User: This site poses a mixed chemical problem. An exposed strand offers greasy side chains, but acidic ones sit among them, with a helix alongside and lysines in the nearby loops. A binder has to cover the greasy part without leaving the charges unanswered. These are the sequences.

Target, bacterial aspartate dehydrogenase, possibly one domain of it: MLNMFRKKQPVKKEYDRANQKPVLRCSICTGEQVAGFKNIHTGQWEEVMLIKNEEDLETFKRTYDLKEVAKEY
Starting antibody, VH then VL: VH: QVQLVQSGSELKKPGASVRISCKASGYTSTNGFINWVRQAPGQGLEWMGWINILFDQITYAQAFTGRFVFSLDTSVNTAYLQINSLEAGDTAVYYCARLGQFQQSYLDYWGQGTLVTVSS VL: QSALTQPPSASGSPGQSVTISCTGTSSDIGGNNYVSWYQQHPGSAPKLIIYEVSKRPSGVPDRFSGSKSGNTASLTVSGLQAEDEADYYCSSRVRAFVYVFGGGTKLTVL

Predicted starting complex, target first:
Amino acid sequence: MLNMFRKKQPVKKEYDRANQKPVLRCSICTGEQVAGFKNIHTGQWEEVMLIKNEEDLETFKRTYDLKEVAKEY
Amino acid sequence: QVQLVQSGSELKKPGASVRISCKASGYTSTNGFINWVRQAPGQGLEWMGWINILFDQITYAQAFTGRFVFSLDTSVNTAYLQINSLEAGDTAVYYCARLGQFQQSYLDYWGQGTLVTVSS
Amino acid sequence: QSALTQPPSASGSPGQSVTISCTGTSSDIGGNNYVSWYQQHPGSAPKLIIYEVSKRPSGVPDRFSGSKSGNTASLTVSGLQAEDEADYYCSSRVRAFVYVFGGGTKLTVL
């Protein structure tokens, strides 16, 4: 049984690039970070992933093909 | 239209295990947080935690960190709650529910609930 | 145990108004706007009726309204009808992806 040694296939997902921007929302009170997408016209926020470490952030960026994710508080 | 359809009621003895399914349909959102909520007979709602179907993340409420296991089969869009070493106090209706798309501070889609009865 | 305190029961006559309170702390009710209310009829799943303190989902009558002041959120049901007889739960997000419910209030329509 060798399934545990197989490479995981990368997950790739799309988002509405015309109307949304990627954001890492940072809580000053708790120190928690949440990655997601903010509508640039309405300001509505969609939370996508809890970010506990740099590996989580890199996973989020790789999944949506992102180079940078701006922080917001 | 989003629907969450749960498996049917279960009657179990103490010490057994049970696995409840929650199948999602009509789903097109970019997020995938499926929450589990317990309601014992005559009692209130109790948040148990969630599973993120996109990123293999799970969080359990502290009271549910032992015998309760969330899992997922993405090939059939189905989340599972397994309860091991069942006790009489596990008798309850178990709901799956989904966070809303915006602000994600509320549960706007609920399964119909699954009654689990644990008796000897 | 619930982190949010609700009265166990409330009652009113048809056409009257009833207010149900939900009291927490500055870390849940007072510190954010992620307060929601759920209605549950016997034998049914909960239904969202108020989100973000005071907003109504599509299809929820405007006789349901929500507010908060300090650490207390309130649900007001005006023009009370027989079908409003149900259990009502408040909920809040206490931090990222962590939720609590109130203990619930049984609303009786006399």

How does the antibody sit on the target at the outset?

Advisor: In the model, VH Phe55 covers target Val48, Met49, Thr59 and Thr63, while VH Gln57 hydrogen-bonds to the backbone of Leu50. VL Arg93 and Arg95 form salt bridges with target Glu47 and Glu32, and VL Phe97 packs against Val34, Glu47 and Leu50. Residues are numbered sequentially along each chain. Every structure here is computed, and every verdict on binding rests on how the predicted interface scores, not on a measurement.

User: The first trial pairs S29A in CDR-H1 with Y106P in CDR-H3, both in VH. How do they change predicted affinity for the target?

Advisor: They probably raise it, so both mutations enter the template. The contacts don't explain why. Ser29 only grazes target Glu46 and Ala29 has no lasting contact, while residue 106 touches nothing steadily before or after. Nearby, VH Thr30 now packs against Glu46, but VH Gln104 gives up its packing on Glu47.

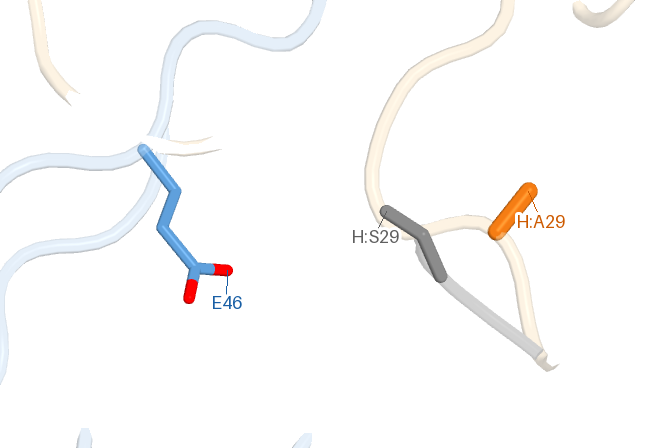
Close-up of VH S29A near target Glu46, with the old side chain in gray, the new one in orange and the target residue in blue. Dashes in these pictures mark polar contacts in a single prediction; the text counts only contacts that most of the models share.

User: Next come T30S, F55L and Q103A in VH, with A96I in VL. Is this variant predicted to bind the target more tightly than the template does?

Advisor: No, far less tightly, by prediction, and the template stands. The variant's placement is too uncertain for its new contacts to be read. In the template, Phe55 packs on target Val48, Met49, Thr63 and Tyr64. Gln103 hydrogen-bonds to Arg25, pairs backbone to backbone with Trp45 and packs on it. Thr30 packs on Glu46, and VL Ala96 makes a backbone hydrogen bond to Glu32. Leucine and alanine are smaller than the residues they replace at 55 and 103, so lost packing may contribute, but the four mutations can't be separated.

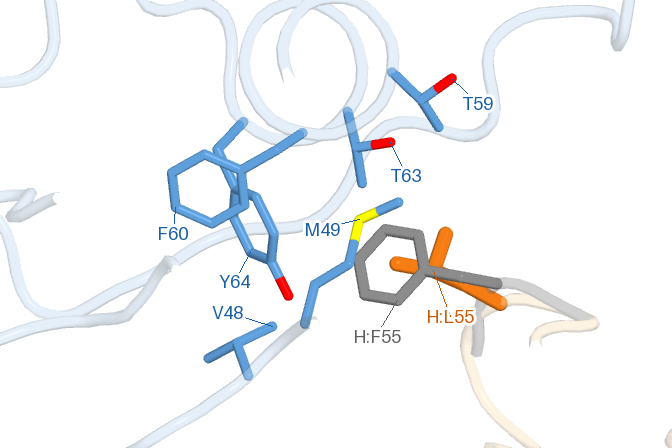
Close-up of VH F55L with target Val48, Met49, Thr59, Phe60, Thr63 and Tyr64.

User: Now four VH mutations: F33Y in CDR-H1, I53L in CDR-H2, and G100S and Q103S in CDR-H3. Is predicted binding lost with them?

Advisor: Yes, predicted binding declines, and the template is kept. Phe33 packs on target Val48, whereas Tyr33 hydrogen-bonds to the backbone of Leu50. Ser103 merely brushes Glu47, without Gln103's contacts to Arg25 and Trp45. VH Asn52 also loses its hydrogen bond to the backbone of Val48, and Phe55 loses Tyr64. Residues 53 and 100 have no steady contact either way. One new hydrogen bond probably doesn't repay all those losses.

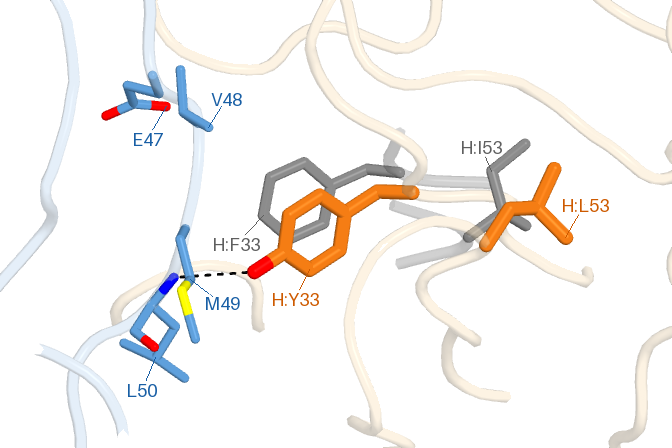
Close-up of VH F33Y and I53L with target Glu47, Val48, Met49 and Leu50.

User: The next trial has T30I, Q57L, F102Y and S105R, all in VH. How do they change predicted affinity?

Advisor: They probably lower it, by a large margin, so none is carried forward. Again the variant has no trustworthy placement. In the template, Gln57 packs on target Met49 and hydrogen-bonds to the backbone of Leu50; Phe102 packs on Gln44, Thr30 packs on Glu46, and Ser105 just grazes Glu47. A leucine side chain can't hydrogen-bond, which may be part of the problem at 57. Arg105 would bring a positive charge near Glu47, but any benefit doesn't rescue the combination.

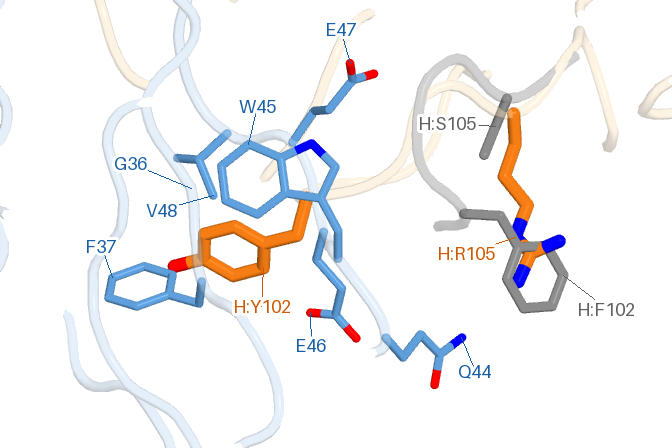
Close-up of VH F102Y and S105R, laid onto the earlier design's pose, with target Gly36, Phe37, Gln44, Trp45, Glu46, Glu47 and Val48.

User: Take F102N in CDR-H3 of VH together with R95N in CDR-L3 of VL. Does this variant bind more tightly than the template, by prediction?

Advisor: No, less tightly, by prediction, and the template stays. VL Arg95 packs on target Glu32 and forms a salt bridge with it; Asn95 packs on target Thr30 instead. VH Phe102 packs on Gln44, but Asn102 only skims Trp45. VH Thr30 also loses Glu46, and Phe55 loses Tyr64. Asparagine is neutral, so it can't replace arginine's salt bridge, a likely cost, though F102N may share the blame.

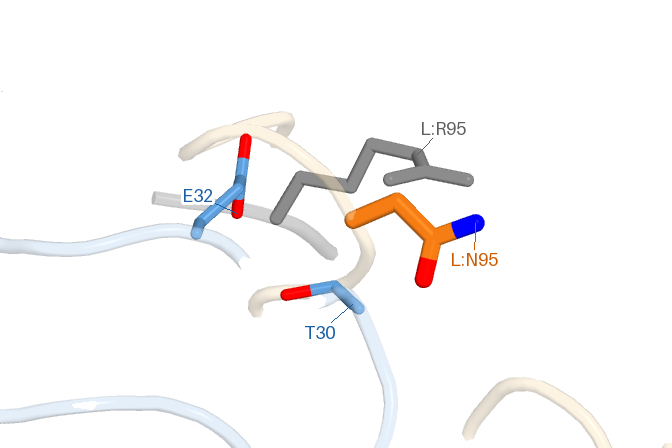
Close-up of VL R95N with target Thr30 and Glu32.

User: Now T30N in CDR-H1, L54E in CDR-H2, and Q103S and Q104P in CDR-H3, all in VH. Is predicted binding lost?

Advisor: No, it's gained, by prediction, and all four mutations join the template. Asn30 hydrogen-bonds to target Glu46 and Tyr64 and packs on Val48, where Thr30 only packed on Glu46. Leu54 scarcely met Lys13 and Tyr64; Glu54 packs on Lys13 and forms a salt bridge with it. Ser103 gives up the bond to Arg25 but keeps the backbone pairing and packing with Trp45, and also packs on Glu47. Residue 104 has no steady contact before or after. The added polar and charged contacts plausibly help, but no single mutation can claim the gain.

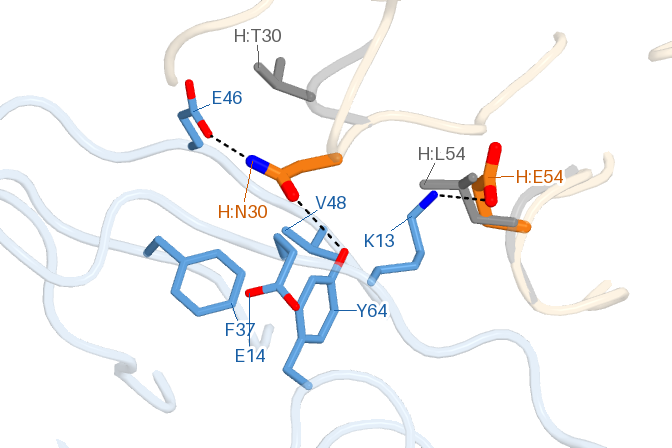
Close-up of VH T30N and L54E with target Lys13, Glu14, Phe37, Glu46, Val48 and Tyr64.

User: From there, E54F in CDR-H2 and S103F in CDR-H3 of VH. How do they change predicted affinity?

Advisor: They probably raise it, and both are carried forward. Phe54 still packs on target Lys13 but no longer has the salt bridge. Phe103 keeps Ser103's backbone pairing with Trp45 and its packing on Trp45 and Glu47. A large aromatic side chain can offer Trp45 more surface than serine can, which may outweigh the lost charge pair. The two effects aren't isolated.

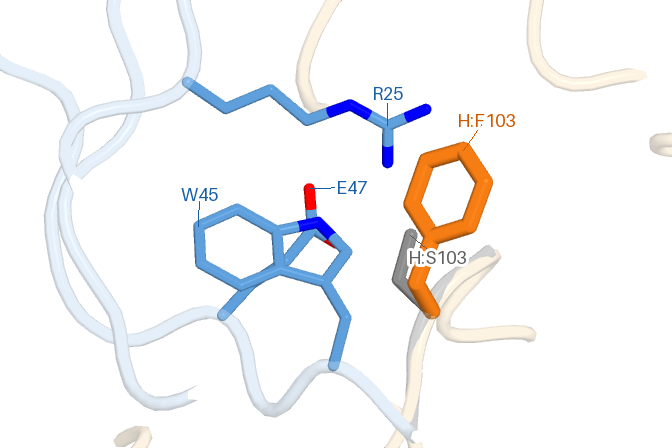
Close-up of VH S103F with target Arg25, Trp45 and Glu47.

User: Next are N31D, Q57N, F102M and S105K in VH. Is the variant predicted to bind more tightly than the template?

Advisor: No, far less tightly, by prediction, so the template is unchanged. Gln57 packs on target Met49 and hydrogen-bonds to Asp56 and to the backbone of Leu50; Asn57 merely grazes that area. Met102 loses Phe102's packing on Gln44 and Glu46, and Lys105 loses Ser105's hydrogen bond to Glu47. Asp31 gives up even Asn31's slight contacts. Elsewhere, Asn30 loses its backbone bond to Glu46 and its bond to Tyr64, and Asn52 loses the Val48 backbone. A new backbone bond from VH Ile58 to Lys52 doesn't compensate. Asparagine is shorter than glutamine, which may explain the weaker contacts at 57.

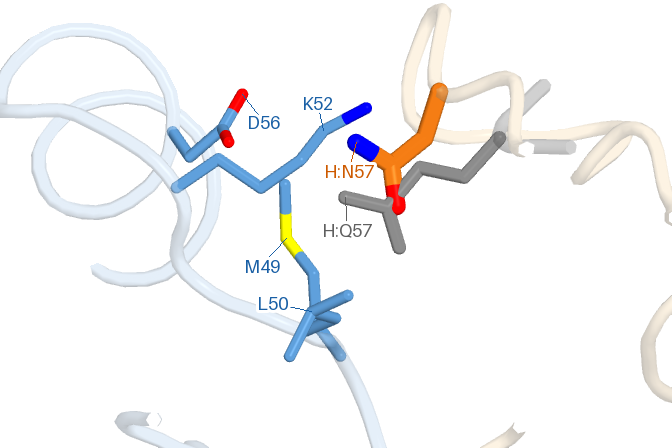
Close-up of VH Q57N with target Met49, Leu50, Lys52 and Asp56.

User: What about N30L in CDR-H1 with I58R in CDR-H2, both in VH? Is predicted binding lost?

Advisor: No, it's preserved, by prediction, at about the same level. With no clear gain, the template stays. Leu30 packs on target Phe37 and Glu46 but loses Asn30's hydrogen bonds to Glu46 and Tyr64 and its packing on Val48. Arg58 only skims Lys52, and VH Phe55 regains Tyr64. Greasy contact with Phe37 may offset the lost polar contacts.

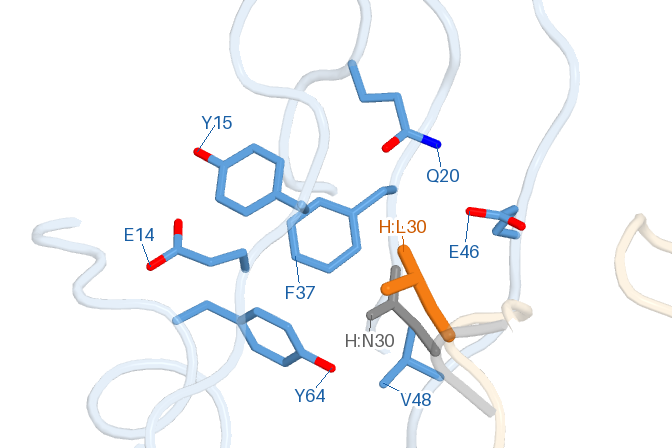
Close-up of VH N30L with target Glu14, Tyr15, Gln20, Phe37, Glu46, Val48 and Tyr64.

User: The following pair is A29K in CDR-H1 and Q57F in CDR-H2 of VH. How do they change predicted affinity?

Advisor: They probably lower it, and heavily, so the template is kept. The model can't settle on a placement, so the new contacts are unknown. Ala29 barely meets target Glu46, while Gln57 has its packing on Met49 and its hydrogen bonds to Asp56 and the Leu50 backbone. A phenylalanine side chain can't make those bonds, a plausible reason for the drop, though A29K hasn't been tested alone.

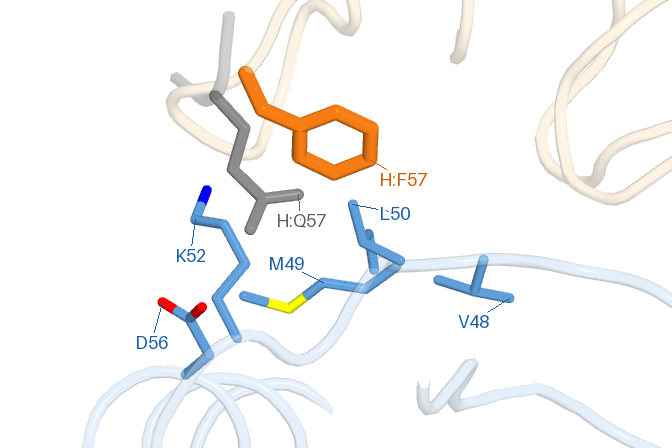
Close-up of VH Q57F with target Val48, Met49, Leu50, Lys52 and Asp56.

User: Try A29V in CDR-H1 with S105P in CDR-H3, again in VH. Does this variant bind more tightly than the template, by prediction?

Advisor: No, just about as tightly, by prediction, and the template doesn't change. Val29 gains a backbone hydrogen bond to target Lys13. Pro105 only touches Glu47 lightly, without Ser105's hydrogen bond. Asn30 now bonds to the backbone of Glu14 but loses its own backbone bond to Glu46 and its packing there. These gains and losses may roughly cancel.

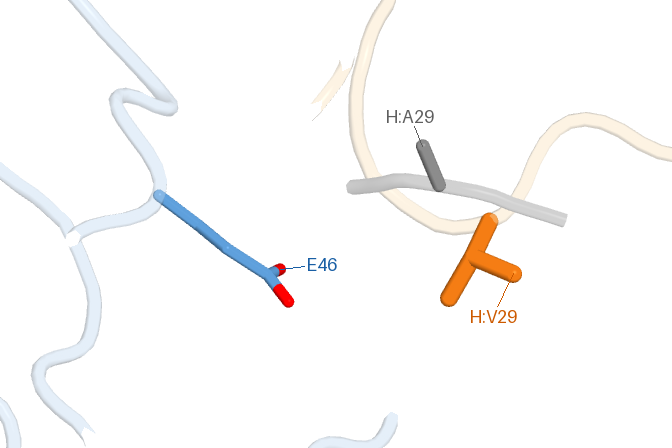
Close-up of VH A29V with target Glu46.

User: Next, N31K in CDR-H1 and F102L in CDR-H3 of VH. Is predicted binding lost?

Advisor: No, it's preserved, by prediction, about level with the template, which stays in place. Lys31 packs on target Glu47 and hydrogen-bonds to its backbone, where Asn31 had only slight contact. Leu102 keeps Phe102's packing on Gln44 and Glu46, so a greasy side chain there may suffice without a ring. Asn30 again trades its backbone bond to Glu46, and its packing there, for a bond to the Glu14 backbone.

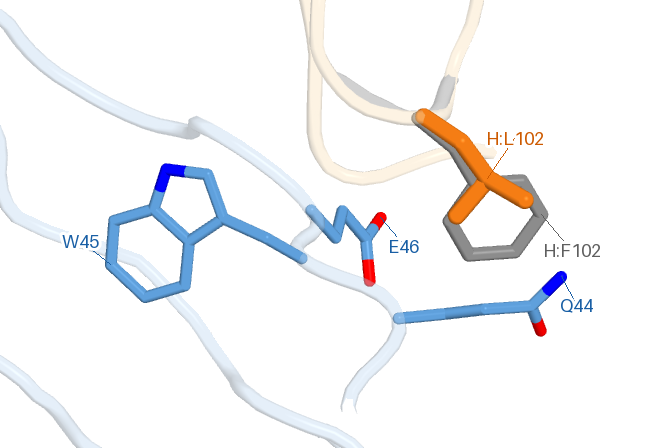
Close-up of VH F102L with target Gln44, Trp45 and Glu46.

User: Now F55E in CDR-H2 of VH with R93S in CDR-L3 of VL. How do they change predicted affinity?

Advisor: They probably lower it, by a large margin, and the template stands. The placement is too doubtful to show new contacts. Phe55 covers target Val48, Met49, Thr59 and Thr63, and VL Arg93 forms a salt bridge with Glu47. Glutamate puts a negative charge against a largely greasy patch, and serine has no charge to pair with Glu47. Either change could plausibly hurt; their shares are unknown.

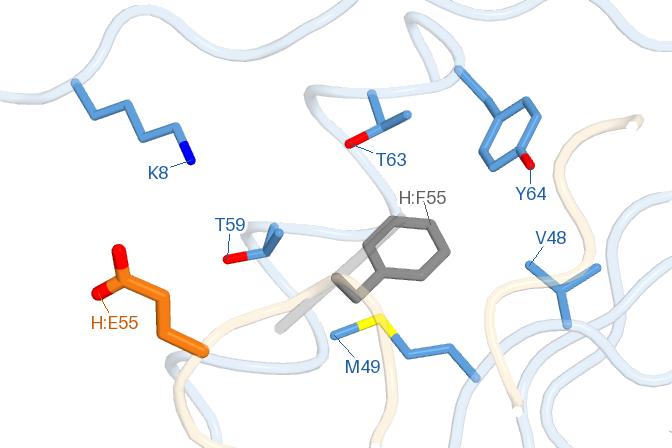
Close-up of VH F55E, laid onto the earlier design's pose, with target Lys8, Val48, Met49, Thr59, Thr63 and Tyr64.

User: P104L in CDR-H3 of VH comes with F97L in CDR-L3 of VL. Is this variant predicted to bind more tightly than the template?

Advisor: No, less tightly, by prediction, so neither is adopted. Leu104 gains packing on target Trp45 and Glu47. VL Leu97 keeps Val34 and Glu47 but loses Leu50, perhaps because leucine is smaller than phenylalanine. Asn30 gains the Glu14 backbone but loses packing on Glu46; Asn31 gains a backbone bond to Glu46, and Phe33 packs on Glu47. Against that, Gln57 loses its bond to Asp56 and VH Gln101 its bond to Glu46.

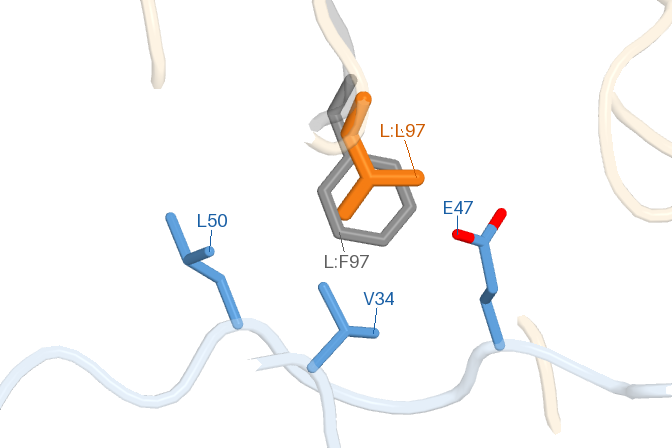
Close-up of VL F97L with target Val34, Glu47 and Leu50.

User: What of F102N and S105G, both in CDR-H3 of VH? Is predicted binding lost?

Advisor: Yes, it declines, by prediction, and the template is retained. Asn102 only grazes target Gln44, without Phe102's packing on Gln44 and Glu46. Gly105 loses the hydrogen bond to Glu47, but so did Pro105 in a variant that held level, so the small polar residue at 102 is the likelier culprit. Asn30 gains the Glu14 backbone, Phe33 packs on Met49 and Pro104 on Trp45, while Asn30's packing on Glu46 and the bonds from Gln57 to Asp56 and Gln101 to Glu46 disappear.

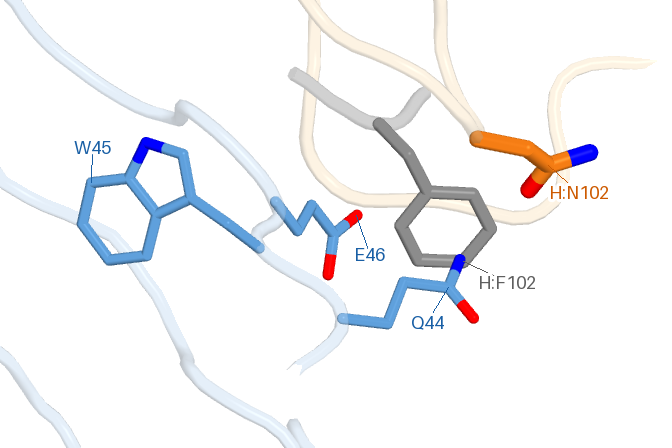
Close-up of VH F102N with target Gln44, Trp45 and Glu46.

User: And N30Y in CDR-H1 with F103L in CDR-H3 of VH? How do they change predicted affinity?

Advisor: They probably lower it, and the template remains as it was. Tyr30 packs on target Phe37, Glu46 and Val48 and hydrogen-bonds to Gln20, but loses Asn30's bonds to Glu46 and Tyr64. Leu103 keeps the backbone pairing with Trp45 and the packing on Trp45 and Glu47. Leu30 lost the same bonds without a predicted penalty, so that loss alone doesn't explain the result. The contacts leave the cause open.

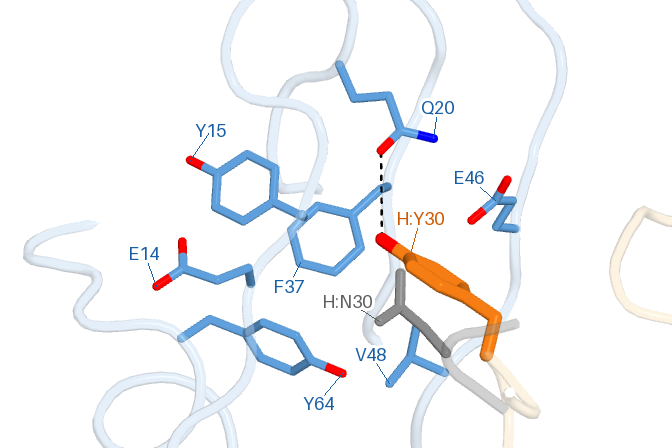
Close-up of VH N30Y with target Glu14, Tyr15, Gln20, Phe37, Glu46, Val48 and Tyr64.

User: Which design is best overall, then?

Advisor: It's the template that came out of the E54F and S103F trial. Relative to the starting antibody it carries S29A, T30N, L54F, Q103F, Q104P and Y106P, all in VH, and its predicted binding is far better than the start's.

Best design, VH then VL: VH: QVQLVQSGSELKKPGASVRISCKASGYTANNGFINWVRQAPGQGLEWMGWINIFFDQITYAQAFTGRFVFSLDTSVNTAYLQINSLEAGDTAVYYCARLGQFFPSPLDYWGQGTLVTVSS VL: QSALTQPPSASGSPGQSVTISCTGTSSDIGGNNYVSWYQQHPGSAPKLIIYEVSKRPSGVPDRFSGSKSGNTASLTVSGLQAEDEADYYCSSRVRAFVYVFGGGTKLTVL

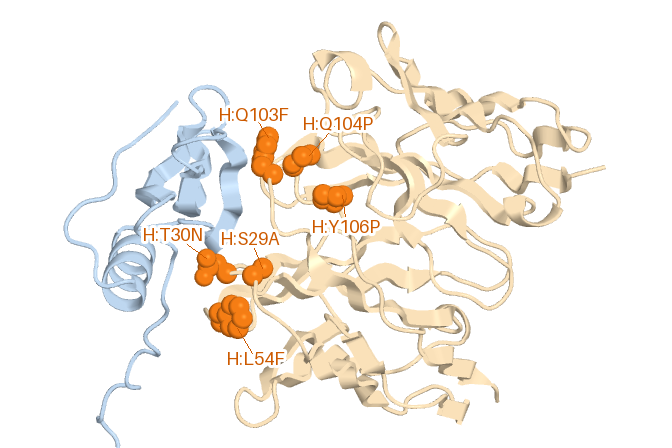
The whole complex, with the target in pale blue, the antibody in pale orange and the side chains that differ from the start as orange spheres.

User: What does this target want from a binder?

Advisor: The predictions favor a greasy, aromatic center with polar and charged contacts around it. In VH, they favor keeping Phe55 over target Val48, Met49, Thr59 and Thr63; leucine and glutamate there both appear in much weaker variants, though never alone. They also favor Gln57, which combines packing with hydrogen bonds. Leucine, asparagine and phenylalanine at 57 all coincide with large predicted losses, again always in company.

At VH 102, a greasy residue that packs on Gln44 and Glu46 looks useful. Leucine holds level, while asparagine accompanies a decline twice. At 103, the backbone pairing with Trp45 is worth preserving, and phenylalanine is the best-supported side chain, though its benefit isn't isolated. Position 30 is more tolerant: asparagine and leucine both work, by prediction, while tyrosine appears in a weaker variant. Position 54 can meet Lys13 through either charge or an aromatic ring.

In VL, the predictions favor arginine at 93 and 95 to answer Glu47 and Glu32, and phenylalanine at 97 to reach Val34, Glu47 and Leu50. What to avoid is a negative charge on the greasy patch, neutral replacements for those arginines, and small polar residues where VH Phe102 packs. Because mutations were combined in every trial, these are predicted preferences, not proven rules.